The target was a DUF2716 domain-containing protein from Streptomycetaceae, with the sequence: MGEPRRPEESPLFAPFAELVRVAHAEPLLRQLYPWTGMWELHFSRCTEIRHTWDIPYIGTLGDGRYCVEGPCRTSPRIAETDNAQAAVTIVIDHLPPHCGPAFIGNAEELAAYERAQDSR

The starting binder was a nanobody (VHH), with the sequence: EVQLVESGGGLVQPGGSLRLSCAASGFSLGFDDMSWVRQAPGKGLEWIGRILMLGFPFYNPSLKSLVTISRDNSKNTLYLQMNSLRAEDTATYYCARDEFFTPGEADIWGQGTTVTVSS

Predicted structure:
């Protein structure tokens, strides 16, 4: 018998599914490029690799709680909570200034676009 | 083995609608992030949208009024519904899965299905 991992068998499944549902209800997040991995929910302000890393992300803890991390992997943890809405609210409160709909392009192209907008 | 196979492309008249399918095998669609992208002749890739676990779609803001991404877990199939098609929607359409077992893991892509919008 092999070891196919079935996500629904993980104790992290139900909390993570709730997190995604709550985040999807937020218009400010629905306009961004979302990605997930290792039971974390991330948002990028651009659609192509390399993605931006300037929005905190939410991880799921083994006990059904959430952690808000980042935006950098080396940043101190921002919060822990047992409430998905609270975690999502923290992410929204930490969105970069003028965070608009996802930019079609990569992070370098977005940065160049933003510099051009600022210099005008 | 993990595979994605797109279907449903073809010739369609301007103003028409079309539903593309992406059949997955070797994994369950319900828990992976899945994207639709397209490439018009002579152009780069354009992201159409992504669907996260349990059917939560996020769209390219420029296309969100024209497309709907959905999935049927019983058929392990991802769909792209396109409406009000125009000539500029002529492209090869791909579905893709991101894998994040290890940072930098390569995406898994289908071979694509071609849509031609022409009278």
């Amino acid at each position: 018998m092999g070891e196919p991992r079935r996500p629904e068998e993980s104790p992290l499944f139900a909390p993570f599914a709730e997190l995604v549902r709550v985040a999807h209800a937020e218009p400010l997040l629905r306009q961004l490029y979302p990605w997930t991995g290792m039971w974390e929910l991330h948002f990028s302000r651009c659609t192509e690799i390399r993605h931006t890393w300037d929005i905190p992300y939410i991880g799921t803890l083994g006990d059904g709680r959430y952690c808000v991390e980042g935006p950098c992997r080396t940043s101190p943890r921002i919060a822990e909570t047992d409430n998905a809405q609270a975690a999502v609210t923290i992410v929204i409160d930490h969105l970069p200034p003028h965070c608009g709909p996802a930019f079609i392009g990569n992070a370098e192209e977005l940065a160049a676009y933003e510099r051009a907008q600022d210099s005008r | 083995e993990v595979q994605l196979v797109e279907s449903g492309g073809g010739l369609v008249q301007p103003g028409g609608s079309l539903r593309l399918s992406c059949a997955a095998s070797g994994f369950s669609l319900g828990f992976d992030d899945m994207s639709w992208v397209r490439q018009a002749p002579g152009k780069g890739l354009e992201w159409i949208g992504r669907i996260l676990m349990l059917g939560f779609p996020f769209y390219n803001p420029s296309l969100k009024s024209l497309v709907t991404i959905s999935r049927d877990n019983s058929k392990n199939t991802l769909y792209l519904q396109m409406n009000s098609l125009r000539a500029e929607d002529t492209a090869t359409y791909y579905c893709a899965r991101d894998e994040f077992f290890t940072p930098g893991e390569a995406d898994i892509w289908g071979q694509g299905t071609t849509v031609t919008v022409s009278s």

Residues were numbered sequentially along each chain, not by an antibody scheme. All structures and effects on binding described here came from computational prediction, and none was measured in the laboratory.

The site on the target had two adjoining parts: a helical surface bearing F13, F16, A17, V20, R21 and H24, and a strand running from Y33 to G37. The binder's CDR2 laid M53, L54 and F56 against the helical surface, while its D33 (CDR1) and R50 (CDR2) formed hydrogen bonds with the strand. Binder L52 and F58 touched both parts. Each variant was made from, and compared with, the best design up to that point, termed the reference.

## Variant 1: F58M

The CDR2 mutation F58M was predicted to be severely damaging. In the reference, binder F58 sat among target H24, L29, R30, P34 and F43, whereas the variant could not be placed reliably on the target. Methionine is hydrophobic but flexible, which suggested that this pocket needed a particular shape as well as a nonpolar occupant.

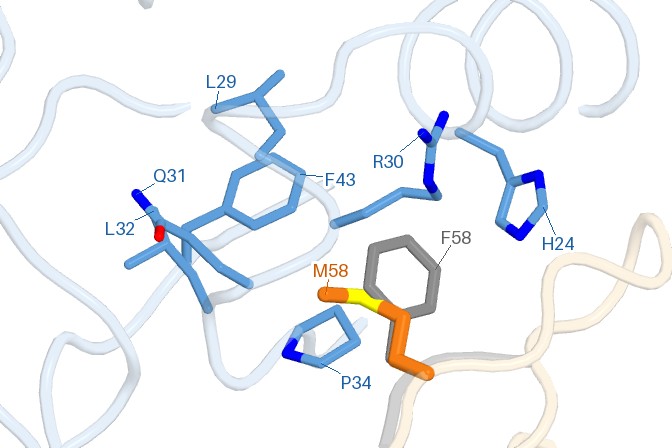
F58M laid onto the reference pose, with the old side chain in gray, the new one in orange and target residues, including H24, P34 and F43, in blue. Dashes in these pictures mark polar contacts in a single prediction; some don't hold up in repeat predictions, and the text doesn't count them.

## Variant 2: F58H

With F58H, predicted binding was much weaker. No dependable binding geometry emerged to replace the contacts of the phenylalanine. Histidine retains a flat ring, but one that is smaller and more polar, and probably a poor partner for target L29, P34 and F43.

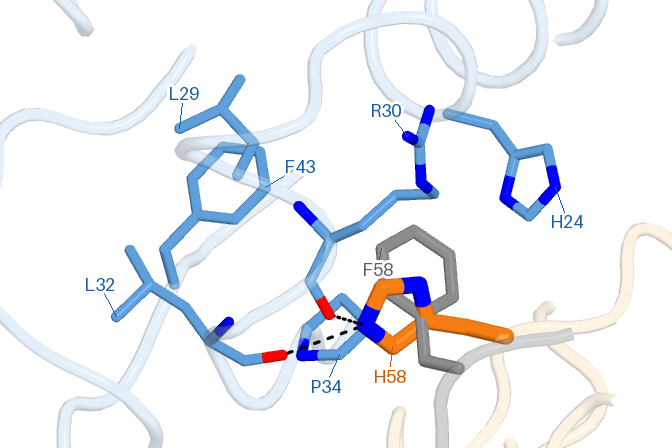
F58H among target H24, L29, R30, P34 and F43.

## Variant 3: R50Y/L54N

The modelled interface deteriorated sharply with the CDR2 pair R50Y/L54N. Binder R50 had rested against target Y33 and P34, hydrogen bonding to Y33 and the P34 backbone, and binder L54 had covered target F13 and A17. The variant's placement was uncertain. A rigid ring beside the strand or a polar amide on the hydrophobic helix could each have been responsible.

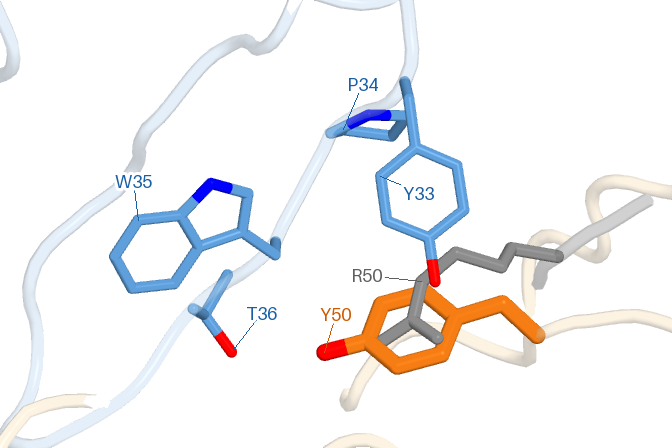
R50Y beside target Y33, P34, W35 and T36.

## Variant 4: R50N

R50N was predicted to be tolerated, with about the same outcome as the reference, which was retained. The shorter asparagine gave up the arginine's hydrogen bonds and only grazed target P34. Those bonds therefore appeared dispensable, perhaps because the cost of removing water from a charged side chain offset their benefit.

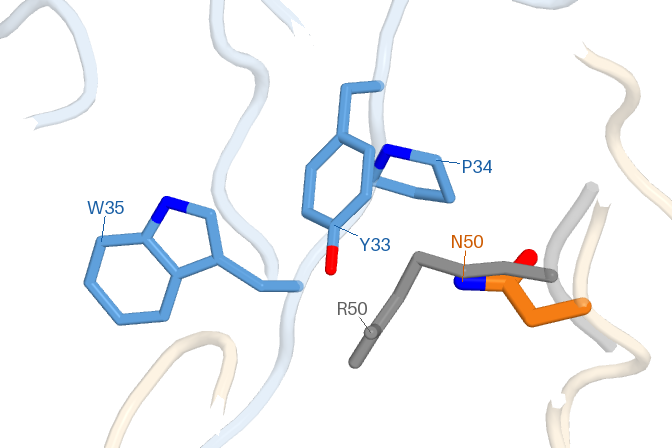
R50N with target Y33, P34 and W35.

## Variant 5: D33L/S35V

Predicted binding was greatly reduced by D33L/S35V in CDR1. Binder D33 had hydrogen bonded to both the side chain and the backbone of target T36, while binder S35 had made only marginal contact with target Y33. No trustworthy complex was obtained for the variant. A leucine side chain cannot accept hydrogen bonds, making D33L the likelier cause, although the mutations were not tested separately.

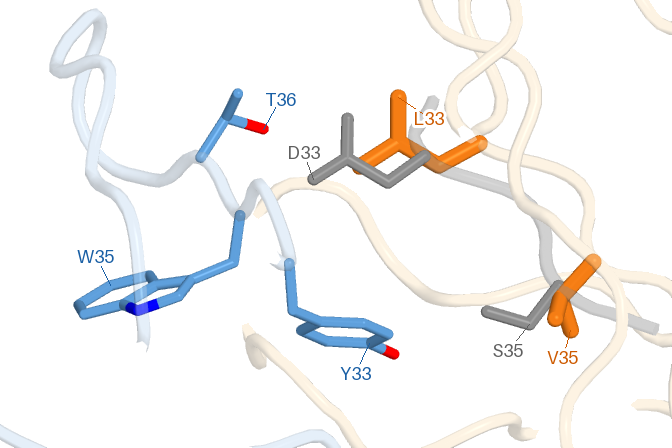
D33L/S35V next to target Y33, W35 and T36.

## Variant 6: F58T

F58T made the modelled interaction far weaker, and the binder no longer had a well-defined position. Threonine is short, branched and partly polar, so it presumably could not span the space between target H24 and F43 as the phenyl ring had.

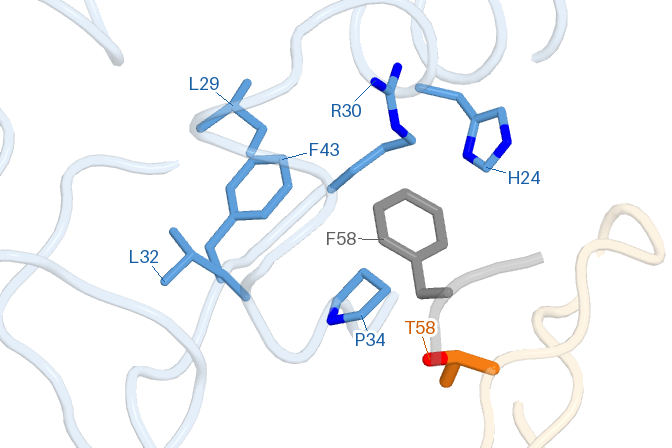
F58T surrounded by target H24, L29, R30, P34 and F43.

## Variant 7: F31I

The CDR1 mutation F31I was predicted to be advantageous, and this variant became the reference. Binder F31 had touched target P7 and F13, whereas I31 kept only the contact with P7. A compact aliphatic side chain is a reasonable partner for a proline ring, but the contacts alone did not explain the gain.

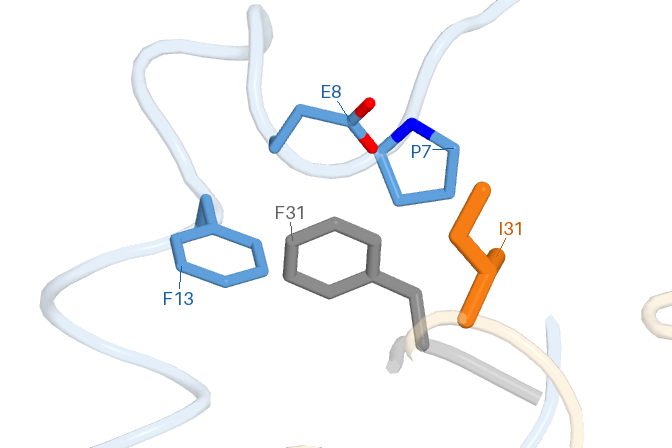
F31I near target P7, E8 and F13.

## Variant 8: R50F

Introducing R50F left predicted binding much weaker. The arginine had hydrogen bonded to target Y33 and the P34 backbone, and its replacement gave no credible docking arrangement. Since asparagine had lost the same bonds without penalty, the likelier problem was a bulky, rigid ring against the strand. This reading also fitted R50Y/L54N.

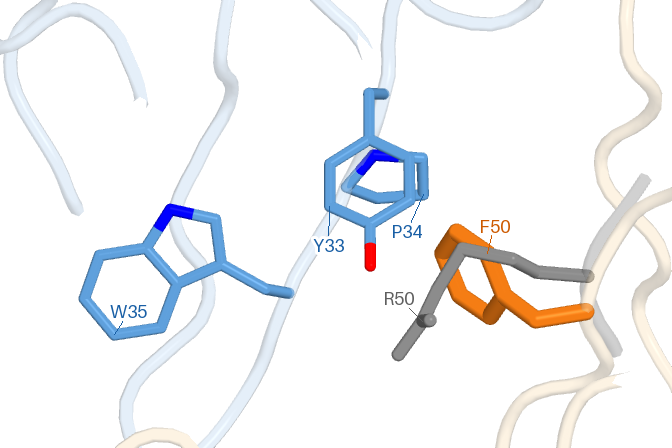
R50F alongside target Y33, P34 and W35.

## Variant 9: F56N/F101D

F56N/F101D, spanning CDR2 and CDR3, was predicted to be highly damaging. In the reference, binder F56 lay across target V20, R21 and H24, and binder F101 met target R5 and M38. The new contacts could not be assigned with confidence. Both mutations exchanged a broad nonpolar surface for a small polar group, so lost packing at either position was a plausible cause.

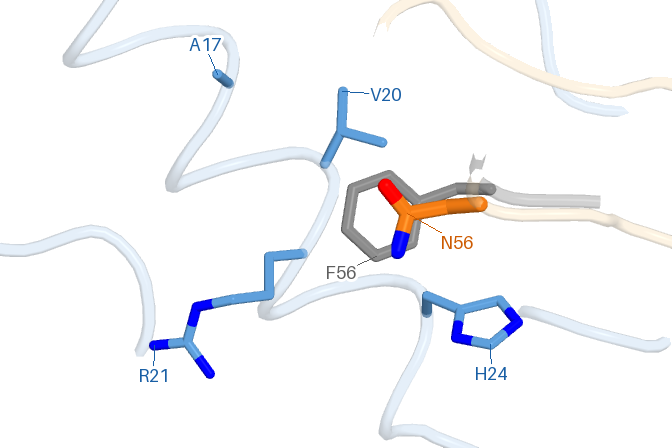
F56N facing target A17, V20, R21 and H24.

## Variant 10: F58S

The modelled interface deteriorated severely with F58S, and no reliable complex was found. Serine would have left most of the pocket lined by target H24, L29, R30, P34 and F43 empty. Together with the methionine, histidine and threonine results, this pointed to a need for a large hydrophobic ring.

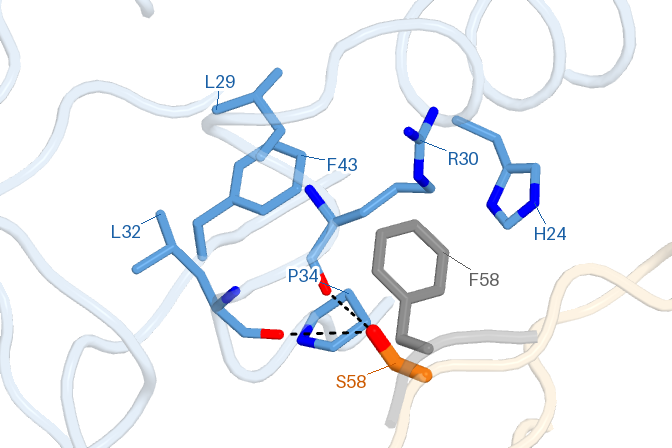
F58S with target H24, L29, R30, P34 and F43.

## Variant 11: F56Q/F58Y

Combining F56Q/F58Y greatly reduced predicted binding. The binder's orientation became uncertain, so neither the helix contacts of its F56 nor the pocket contacts of its F58 had clear counterparts. Tyrosine may have buried a hydroxyl without a partner, or glutamine may have been too polar for target V20. The paired change could not distinguish these explanations.

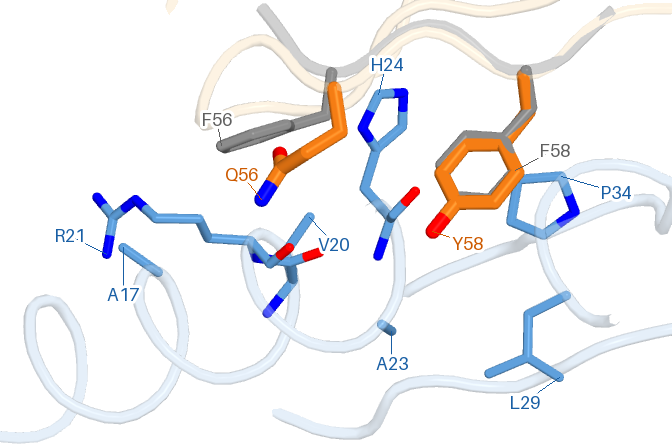
F56Q/F58Y laid onto the reference pose, near target V20, R21, H24, L29 and P34.

## Variant 12: F58W/F100Y

With F58W/F100Y, the modelled interaction got stronger, and both mutations were carried forward. Binder W58 kept the contacts with target H24, R30, P34 and F43, and reached A23 in place of L29. In CDR3, F100 had packed against target M38, which Y100 only brushed. The binder's framework residue P61 also gained a contact with target Q31. Fuller occupation of the pocket by the larger indole was a plausible source of the gain, although F58W was not tested alone.

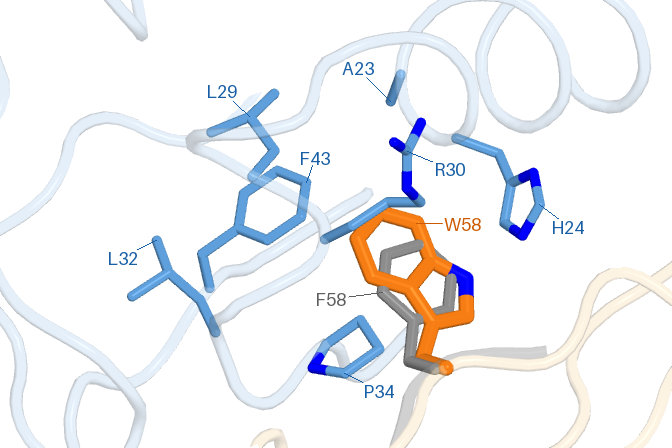
F58W among target A23, H24, L29, R30, P34 and F43.

## Variant 13: I31D/W58F

Predicted binding was weaker for I31D/W58F, so the reference was kept. Binder I31 had contacted target P7 and W39 in that reference. Its replacement, D31, retained only P7 and brought a negative charge close to target E8. The restored binder F58 returned to its earlier contacts, touching target L29 instead of A23. Charge repulsion, the smaller ring or both could have accounted for the decline.

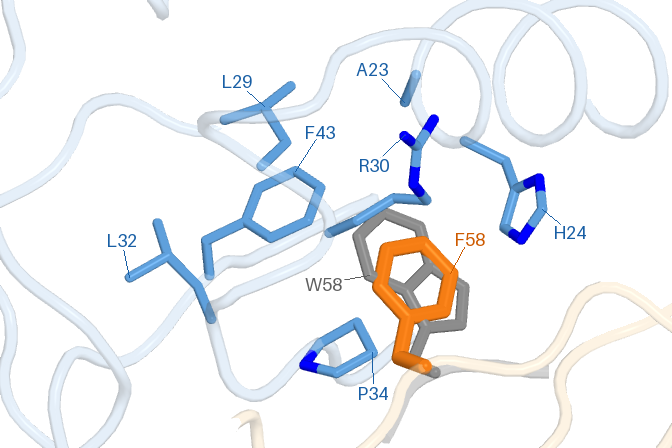
W58F with target A23, H24, L29, R30, P34 and F43.

## Variant 14: L54W/G104T

L54W/G104T caused a large deterioration of the modelled interface. Binder L54 had rested on target A17, and the backbone of binder G104 in CDR3 had hydrogen bonded to target H51. The variant had no convincing placement. Tryptophan may have been too large to lie against the helix, and threonine may have disfavored a loop conformation available to glycine.

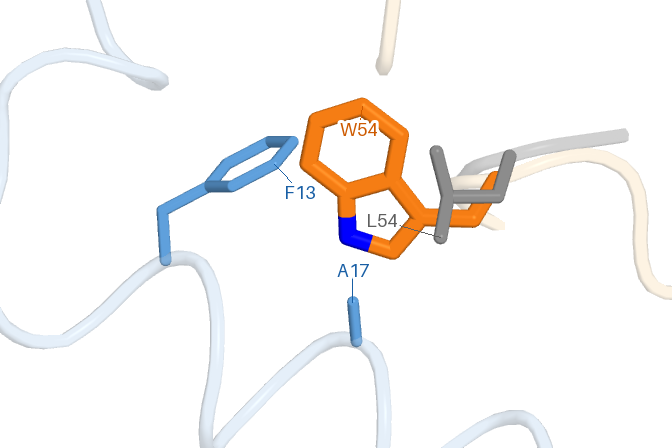
L54W laid onto the reference pose, beside target F13 and A17.

## Variant 15: L54V/F56L

Predicted binding was improved by L54V/F56L, which gave the new reference. Whereas binder L54 had touched only target A17, V54 met F13, F16, A17 and V20. Binder L56 preserved the phenylalanine's contacts with target V20, R21 and H24, so an aromatic ring did not appear necessary there.

Neighboring contacts shifted as well. Binder L52 exchanged target V20 for T36, binder M53 exchanged target A17 for P7, and binder W47 gained target P34, while the backbone of binder P57 lost its hydrogen bond to target H24. The smaller hydrophobic side chains may together have let CDR2 settle more closely on the helix, but their separate contributions remained unknown.

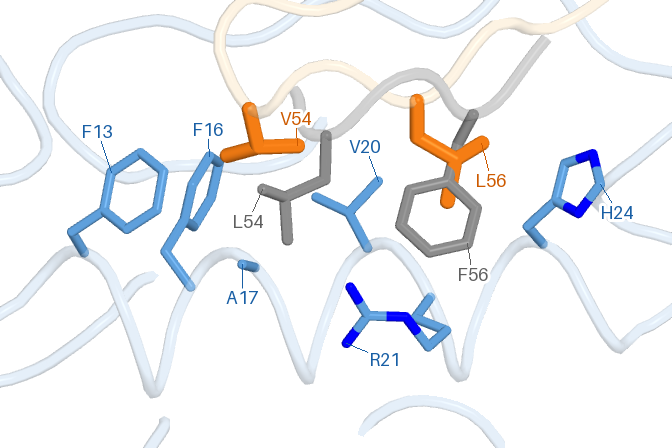
L54V/F56L against target F13, F16, A17, V20, R21 and H24.

## Variant 16: G104N

The CDR3 mutation G104N was predicted to be damaging and was not retained. The backbone hydrogen bond from binder G104 to target H51 disappeared, and N104 made no persistent contact with the target. Binder P103 also lost target W35 and G37, and binder E105 lost target I49. In their place, binder Y100 met target W35 and G37, and binder D98 hydrogen bonded to target Y33. This exchange suggested that the loop had rearranged, and that glycine's backbone freedom had supported the more favorable conformation.

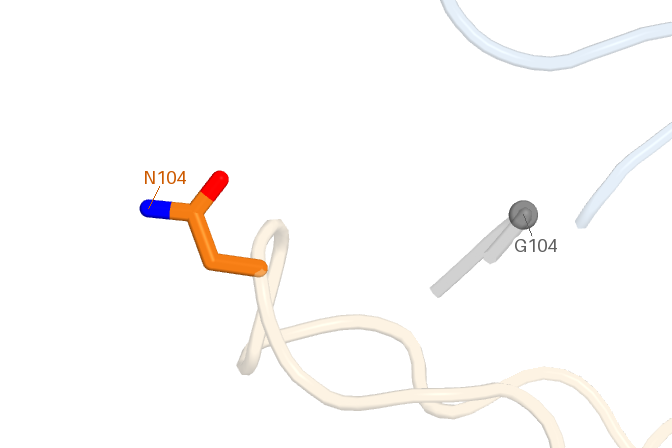
G104N, with the reference binder laid onto the variant's pose.

## The final design and the preferences of the site

The best design overall was variant 15, which carried F31I/L54V/F56L/F58W/F100Y. Its predicted binding was far stronger than that of the starting nanobody, and its interface was modelled with confidence.

Its sequence was: EVQLVESGGGLVQPGGSLRLSCAASGFSLGIDDMSWVRQAPGKGLEWIGRILMVGLPWYNPSLKSLVTISRDNSKNTLYLQMNSLRAEDTATYYCARDEYFTPGEADIWGQGTTVTVSS

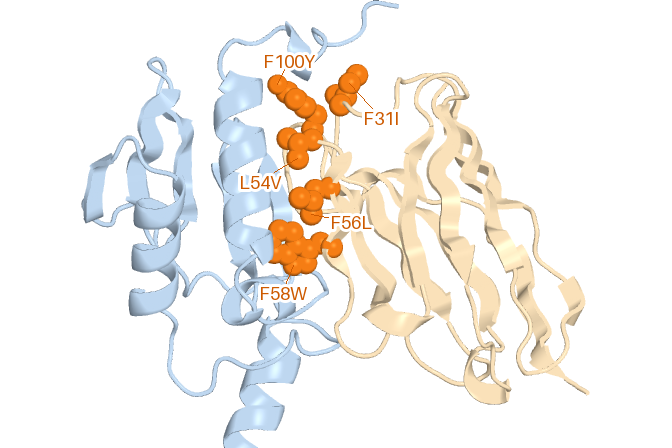
The whole final complex, with the target in pale blue, the binder in pale orange and the side chains that differ from the start as orange spheres.

The predictions favored an interface centered on a hydrophobic CDR2. Binder position 58 called for a large, mainly nonpolar aromatic ring in the pocket formed by target H24, R30, P34 and F43. In the final model, W58 filled this role and also hydrogen bonded to the backbone of target R30 and L32. Along the helical surface, modest aliphatic side chains were favored, with binder V54 and L56 together covering the face from target F13 to H24, and binder I31 resting on target P7.

At the strand, the favored designs kept binder D33 as a hydrogen bond partner for target T36, with binder W47 and L52 packing nearby. Binder position 50 accepted either arginine or asparagine. In CDR3, glycine was preferred at position 104, where its backbone bonded to target H51 while the flanking P103 and E105 met target W35, G37 and I49.

The predictions argued most directly against small, polar or flexible side chains at binder position 58, a phenyl ring at 50 and replacement of the glycine at 104. On the less certain evidence of paired mutations, they also discouraged a nonpolar residue at binder position 33, polar residues at 54 or 56, a very bulky one at 54, and a negative charge at 31 beside target E8.